Side-chain preferences of a minibinder against a Burkholderiales DUF7716 protein

The target was a DUF7716 domain-containing protein from Burkholderiales, possibly a single domain of it, with the sequence: MKLFEVIAKLETLDDEWCIVAKRPWSADAEAELVELTEDYRIPSAALSAGYEYFLEVSVALDAVLDGLGARLTSEQRVEAVIFYAENDAYPEWLYALRQEAAE

The starting design was a 74-residue minibinder with the sequence: NPIIFIIERDPKVSIKKIVKETLDLIREARQEKRIVGPLNKEKVIADMAEALKAGKSFKAILYPDGEVIVEPLN

Backbone model:
Amino acid sequence: MKLFEVIAKLETLDDEWCIVAKRPWSADAEAELVELTEDYRIPSAALSAGYEYFLEVSVALDAVLDGLGARLTSEQRVEAVIFYAENDAYPEWLYALRQEAAE
Amino acid sequence: NPIIFIIERDPKVSIKKIVKETLDLIREARQEKRIVGPLNKEKVIADMAEALKAGKSFKAILYPDGEVIVEPLN
Repeated sequence: MKLFEVIAKLETLDDEWCIVAKRPWSADAEAELVELTEDYRIPSAALSAGYEYFLEVSVALDAVLDGLGARLTSEQRVEAVIFYAENDAYPEWLYALRQEAAE
Repeated sequence: NPIIFIIERDPKVSIKKIVKETLDLIREARQEKRIVGPLNKEKVIADMAEALKAGKSFKAILYPDGEVIVEPLN
């Protein structure tokens, strides 16, 4: 599955799932959905296949998109989620958008 | 000033849930302070899980540059 396809359908996914992806992380990166182990780790099969922890579905929905999904283009949505996974922070343009939405 | 979270090892709560909730606290604090530095999530998660598997509480220290250090307690 492509990472952009996973990000496009986040709202339909089980929020207990974790997205794993192969680097480099881009819209076309190979991605899968896994359940984290009891100690919050990626299953060994995914690691052996070359996947890395990308972002949990719940984090992408609640921390990144946070009710803004309808306001973002498909490209903005993908950019914001990938940026957050890489930096654990929003891109600057998303902060500005959130401020406008709160007014 | 660093932000310190003291996380207790409640044996009634799964390791998975404790780690998830701790990461949520850290992410929330980073967002409120607009901290942009990269978080080494794999190491942070591994350190938390290791402490909890040993039956220990831990503290998580969030520095202004975005670094998070996990130190097991007793």

The site ran from an acidic target loop bearing E38, D39 and Y40, across strand residues Y53 and E56, to a region spanning N87 to Y95. The binder's first helix lay along it, the following loop met target D88, A89 and Y95, and the second helix returned toward the acidic loop. All structures and outcomes described here were computed, and none rests on a binding measurement. Each candidate was made by mutating the parent, the best binder design up to that point, and was compared with it.

(1) K16R+L23P altered the first helix, where K16 hydrogen-bonded to the backbone of target L36 and E38, and both K16 and L23 rested against target Y40. The pair was predicted to be severely damaging and was discarded. No reliable binding arrangement emerged. Proline probably disrupted the helix, although a contribution from arginine could not be excluded.

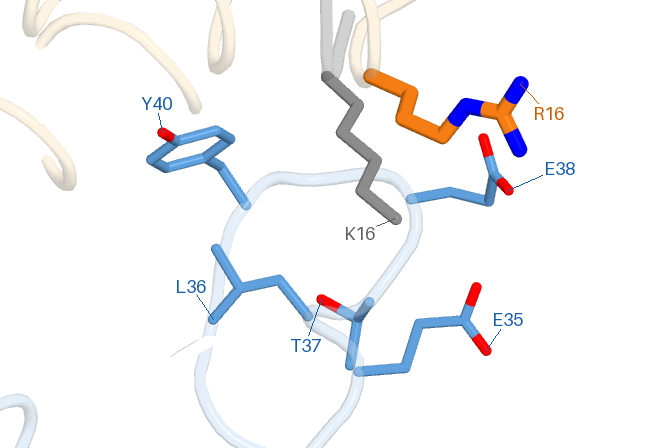
K16R laid onto the parent's pose near target L36, E38 and Y40, with the old side chain gray, the new one orange and target residues blue. The close-ups each come from a single predicted structure, whose polar contacts are dashed; the description keeps to bonds found in a majority of the models.

(2) P38Y+K41M replaced a loop proline that grazed target N87 and a second-helix lysine that contacted target Y53, the A85 backbone and, through a salt bridge, D88. The mutations were predicted to be tolerated without benefit, so the parent was kept. Y38 only brushed the target, and M41 retained just the Y53 contact. Binder R27 and R30 formed salt bridges with D88, possibly compensating for the lysine.

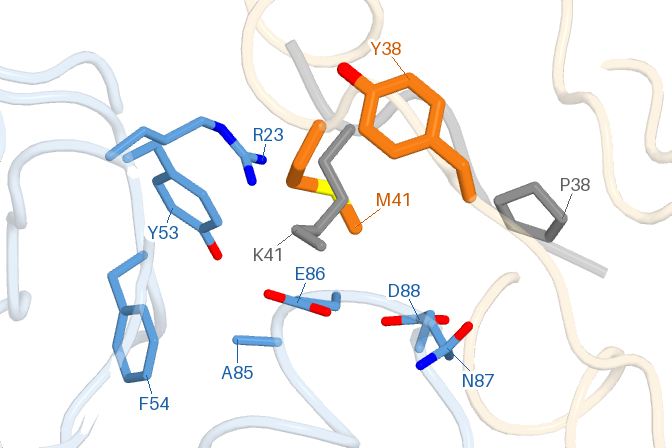
P38Y+K41M with target R23, Y53, E86 and D88.

(3) In K20R+L39F+E42Y, the original lysine touched target Y40 and S58, the loop leucine lay against target D88, and the second-helix glutamate scarcely reached target Y53. This candidate performed about as well as the parent in silico and was not retained. R20 added salt bridges to target E16 and E56, and the F39 backbone hydrogen-bonded to D88, while binder K41 lost its bond to target A85. The contacts did not explain why these gains brought no advantage.

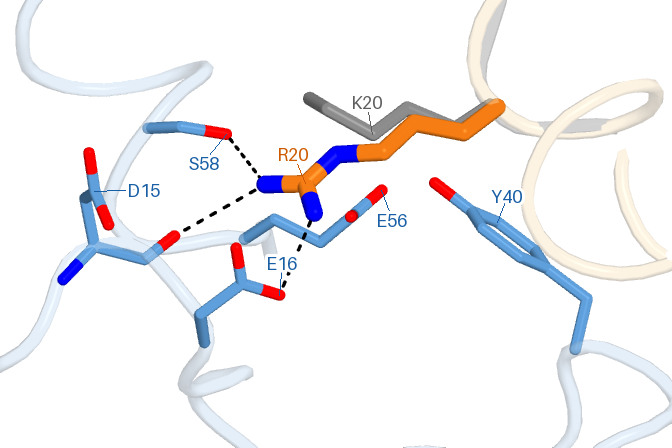
K20R with target E16, Y40, E56 and S58.

(4) Q31E+A49V changed a first-helix glutamine lying against target Y90 and a second-helix alanine in marginal contact with target D39. The candidate outperformed the parent in silico and replaced it. E31 kept the Y90 contact and hydrogen-bonded to target Y84, while V49 settled against D39. Either a stronger hydrogen-bond acceptor or better filling of the space beside D39 could have accounted for the gain.

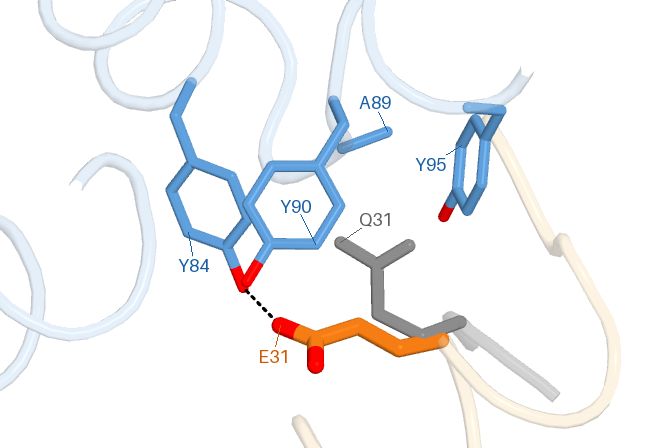
Q31E with target Y84, A89, Y90 and Y95.

(5) V36I+L39F enlarged two loop residues that contacted target A89 and D88, respectively. Predicted to be advantageous, both mutations were carried forward. I36 reached target F83 and E92 as well as A89, and binder G37 gained a backbone hydrogen bond with target N87. F39 reproduced the leucine's contacts, which made broader packing by I36 the likelier cause, though it was not tested alone.

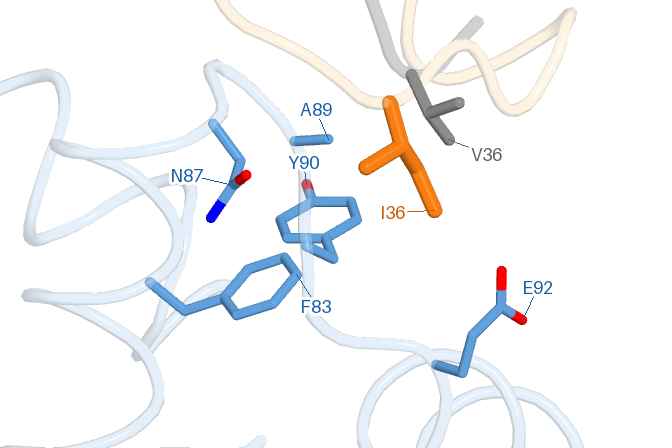
V36I with target F83, N87, A89 and E92.

(6) N1Q+I36F+F39L changed the N-terminal residue, which had no stable target contact, replaced the isoleucine against target F83, A89 and E92, and restored leucine beside target D88. It underperformed in silico, and the parent stood. F36 left those three partners for target Y95, while contacts at the other two positions were unchanged. The ring may have been too large for the space isoleucine occupied.

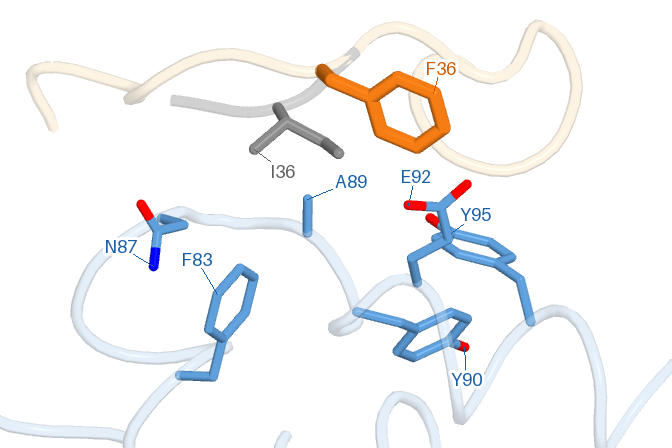
I36F with target F83, A89, E92 and Y95.

(7) E31F+K53E replaced a glutamate that in this parent hydrogen-bonded to target Y90 and a second-helix lysine paired with target D39. The combination was predicted to be damaging and was set aside. F31 lay against target Y90, Y95 and R98, but E53 found no lasting partner. The added packing apparently failed to offset the lost polar interactions and a negative charge near the acidic loop.

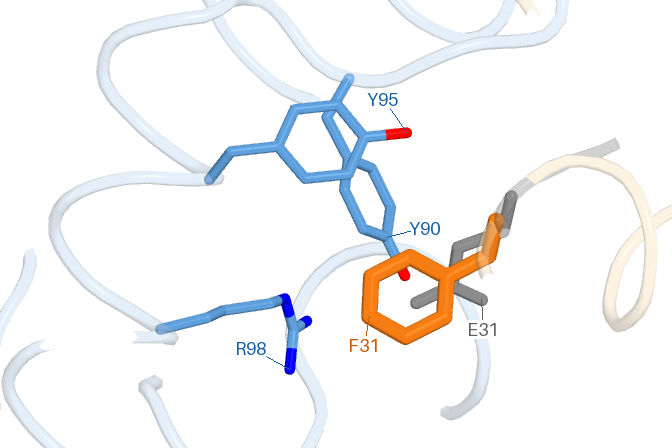
E31F with target Y90, Y95 and R98.

(8) The loop mutations R34D+G37S affected an arginine resting on target Y95 and a glycine whose backbone bonded to that of target N87. In silico, the candidate greatly underperformed the parent, which was kept. D34 still touched Y95, but the N87 bond disappeared, along with the bond from binder F39 to target D88 and the contact of binder I36 with target F83. The loop may have needed glycine's conformational freedom, and aspartate may also have been repelled by target E92.

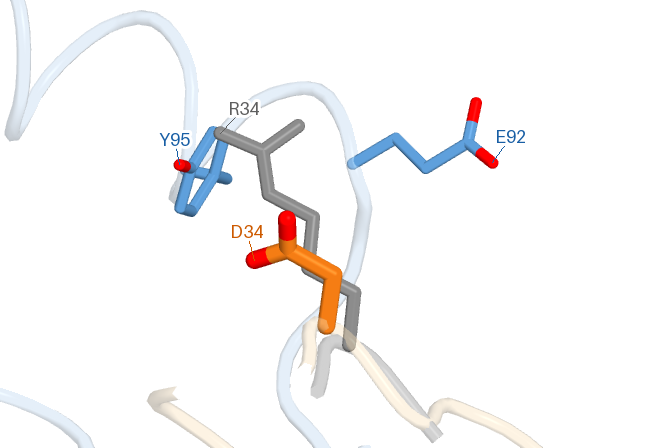
R34D with target E92 and Y95.

(9) R34L+I45K exchanged the same arginine on target Y95 and a second-helix isoleucine that sat against target Y40. Severe damage was predicted, and neither mutation was kept. The binder could not be placed on the target with confidence. A charge in the nonpolar packing around Y40, near target R41, was a plausible cause, but loss of binder R34 may also have mattered.

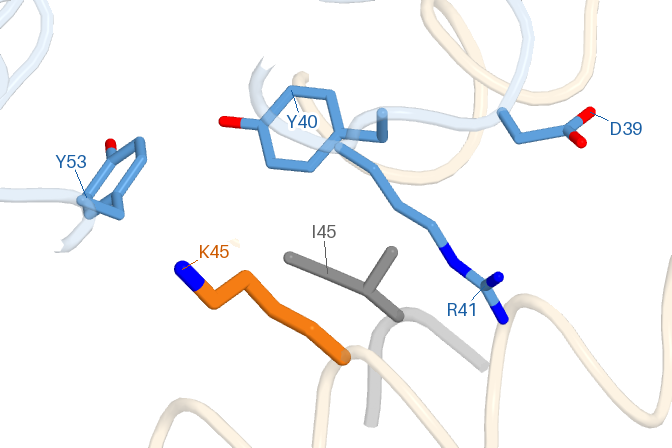
I45K with target D39, Y40, R41 and Y53.

(10) Within the first helix, V19M+R30A replaced a valine contacting target Y40 and an arginine that by then only skimmed target N87 and D88. This candidate underperformed by a wide margin in silico and was dropped. No dependable model of the complex was obtained. The longer methionine may have crowded Y40, or R30 may have contributed an attraction to the acidic surface that its sparse contacts concealed.

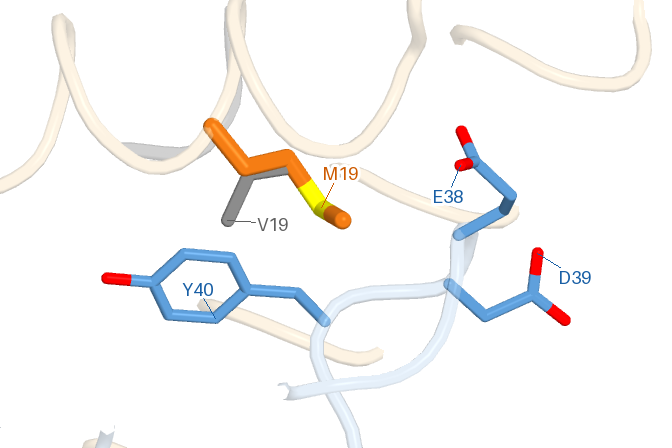
V19M with target E38, D39 and Y40.

(11) V49K alone put lysine in place of the valine against target D39. It was predicted to be highly damaging, and valine was retained. The binder shifted, K49 merely grazed target Y40, and binder K20, R34 and I36 lost contact with target Y40, Y95 and F83, respectively. Despite the neighboring negative charge, this position appeared to suit a compact nonpolar side chain better than a long basic one.

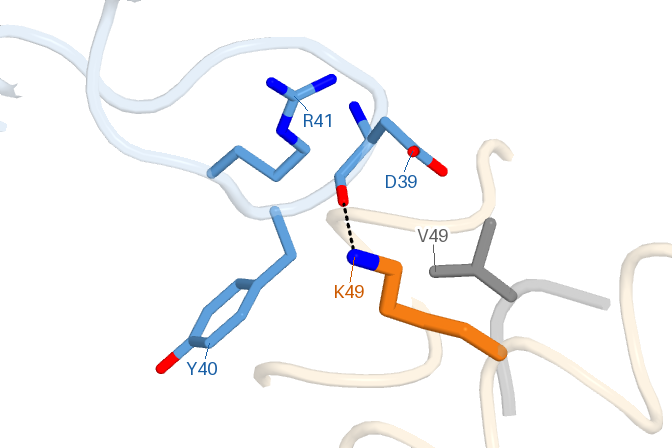
V49K with target D39, Y40 and R41.

(12) K20M+P38L+V49R changed a lysine on target Y40, the proline at the fringe of target E86 to D88, and the valine on target D39. The parent far outperformed this candidate in silico and remained in place. The binder's position was too uncertain to assign contacts. By analogy with V49K, arginine was a likely cause, although the three effects were not separated.

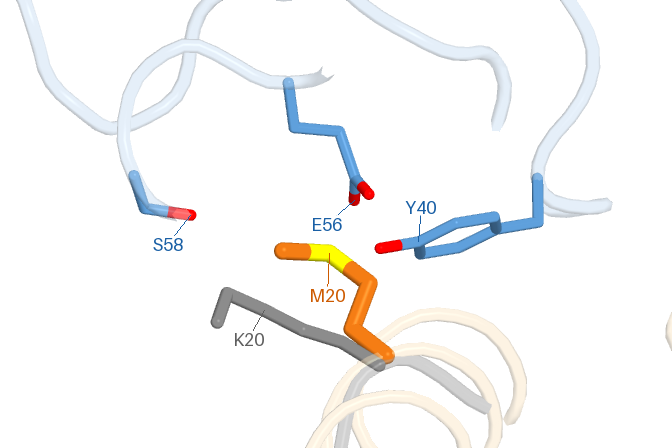
K20M laid onto the parent's pose, with target Y40, E56 and S58.

(13) V19I added one methylene group to a first-helix side chain touching target Y40. The mutation was predicted to be advantageous, and the candidate became the parent. I19 contacted the same tyrosine and gained no new partner. A small increase in volume, with the branched shape preserved, probably gave a closer fit against the ring.

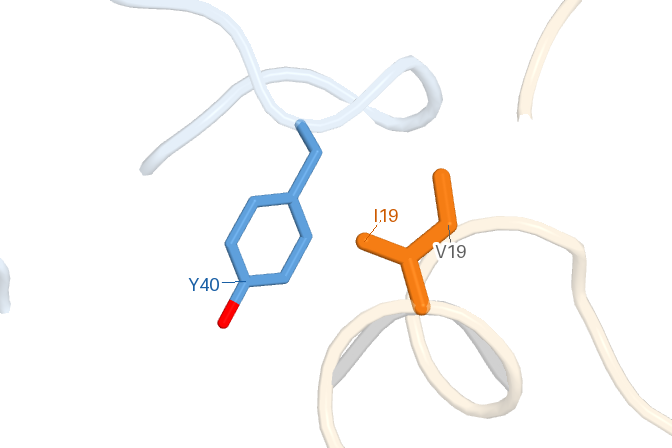
V19I with target Y40.

(14) I19W+K53R replaced that isoleucine on target Y40 and the lysine salt-bridged to target D39. The result greatly underperformed in silico and was not pursued. W19 still met Y40, and R53 kept the salt bridge while bonding to the target E38 backbone. Binder K16, however, lost its backbone bonds to target L36 and E38 and paired with target E16. Tryptophan's bulk may have pushed K16 away from the acidic loop, though R53 could have contributed.

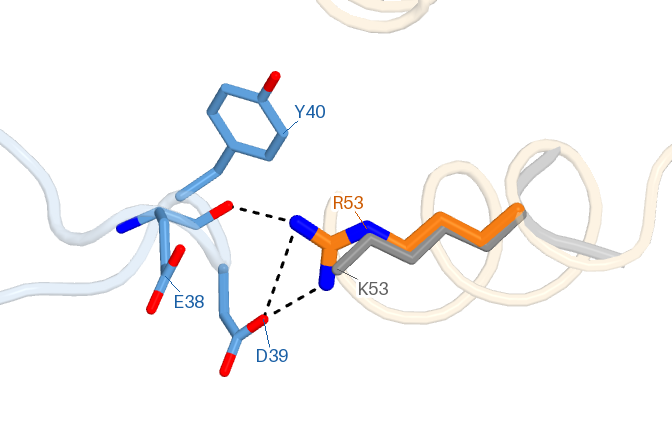
K53R with target E38, D39 and Y40, the parent being laid onto the new pose.

(15) P38I+F39Y altered adjacent loop residues, the proline lying against target N87 and the phenylalanine holding target D88 through packing and a backbone hydrogen bond. These mutations were predicted to be strongly damaging, leaving the parent unchanged. I38 still touched N87, but Y39 had no persistent contact, and binder R27 lost its bonds to target Y53 and E56. A rearranged loop may have disturbed the seating of the first helix.

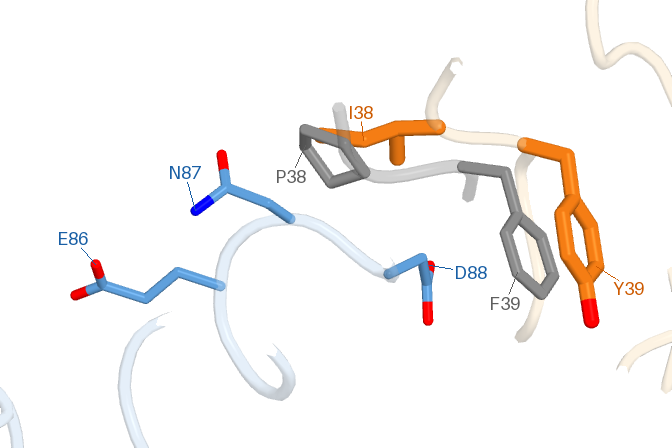
P38I+F39Y with target E86, N87 and D88.

(16) K16V+P38S substituted the lysine engaged with target L36, E38 and Y40 and the proline beside target N87. It fell far below the parent in silico and was rejected. Modelling yielded no trustworthy complex. Valine cannot reproduce the reach of lysine or its side-chain hydrogen bond, which may explain the loss, and serine may also have loosened the loop.

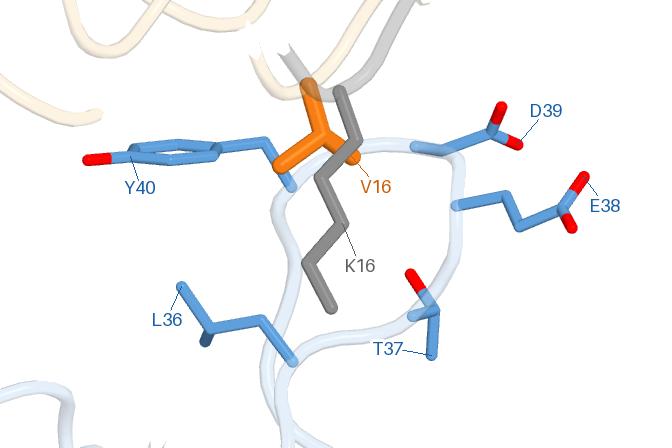
K16V with target L36, E38 and Y40.

(17) S14T+K33L+N40D involved a loop serine that just reached target E38, plus a first-helix lysine and a loop asparagine without stable target contacts. The candidate outperformed the parent in silico, and all three mutations were adopted. T14 remained marginal and neither L33 nor D40 engaged the target, so contacts did not account for the gain. An effect on the binder's own fold, such as D40 capping the second helix, was conceivable.

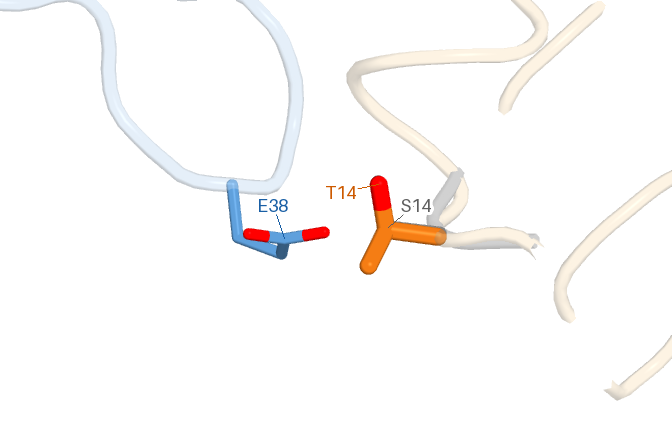
S14T with target E38.

Candidate 17 was the best design overall. It carried S14T+V19I+Q31E+K33L+V36I+L39F+N40D+A49V, far outperformed the starting design in silico and had a confidently predicted interface.

Its sequence was: NPIIFIIERDPKVTIKKIIKETLDLIREAREELRIIGPFDKEKVIADMVEALKAGKSFKAILYPDGEVIVEPLN

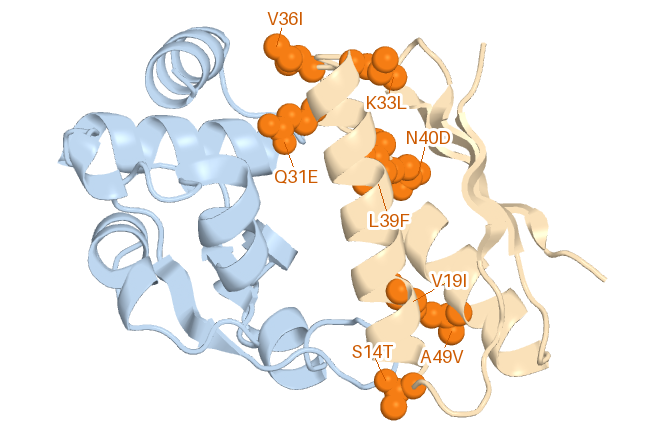
The final complex, with the target pale blue, the binder pale orange and side chains differing from the start as orange spheres.

Taken together, the predictions favored a binder that surrounded target Y40 with aliphatic groups, supplied by I19, L23, I45 and the stems of K16 and K20. Isoleucine over valine at position 19 was the only gain traced to a single mutation. Around this cluster, K16 bonded to the backbone of the acidic loop, while a compact V49 and a basic K53 met target D39. At the center, binder R27 and K41 paired with target E56 and D88, although a candidate with methionine at 41 was tolerated.

At the other end, the predictions favored glutamate at binder position 31, which in the final model bonded to target Y90 and R98, with R34 against target Y95 and a medium-sized, branched I36 against target F83 and A89. Binder G37 and F39 made backbone hydrogen bonds to target N87 and D88, and leucine could supply the same contacts at 39.

The clearest feature to avoid was a long basic side chain at binder position 49. Evidence from combined mutations also argued, less directly, against proline within the first helix, valine at 16, methionine or tryptophan at 19, an aromatic ring at 36, tyrosine at 39, lysine at 45, an acid at 53, and replacement of R34 or G37. Where packing was concerned, the predictions favored modest enlargement of nonpolar side chains that already faced the target.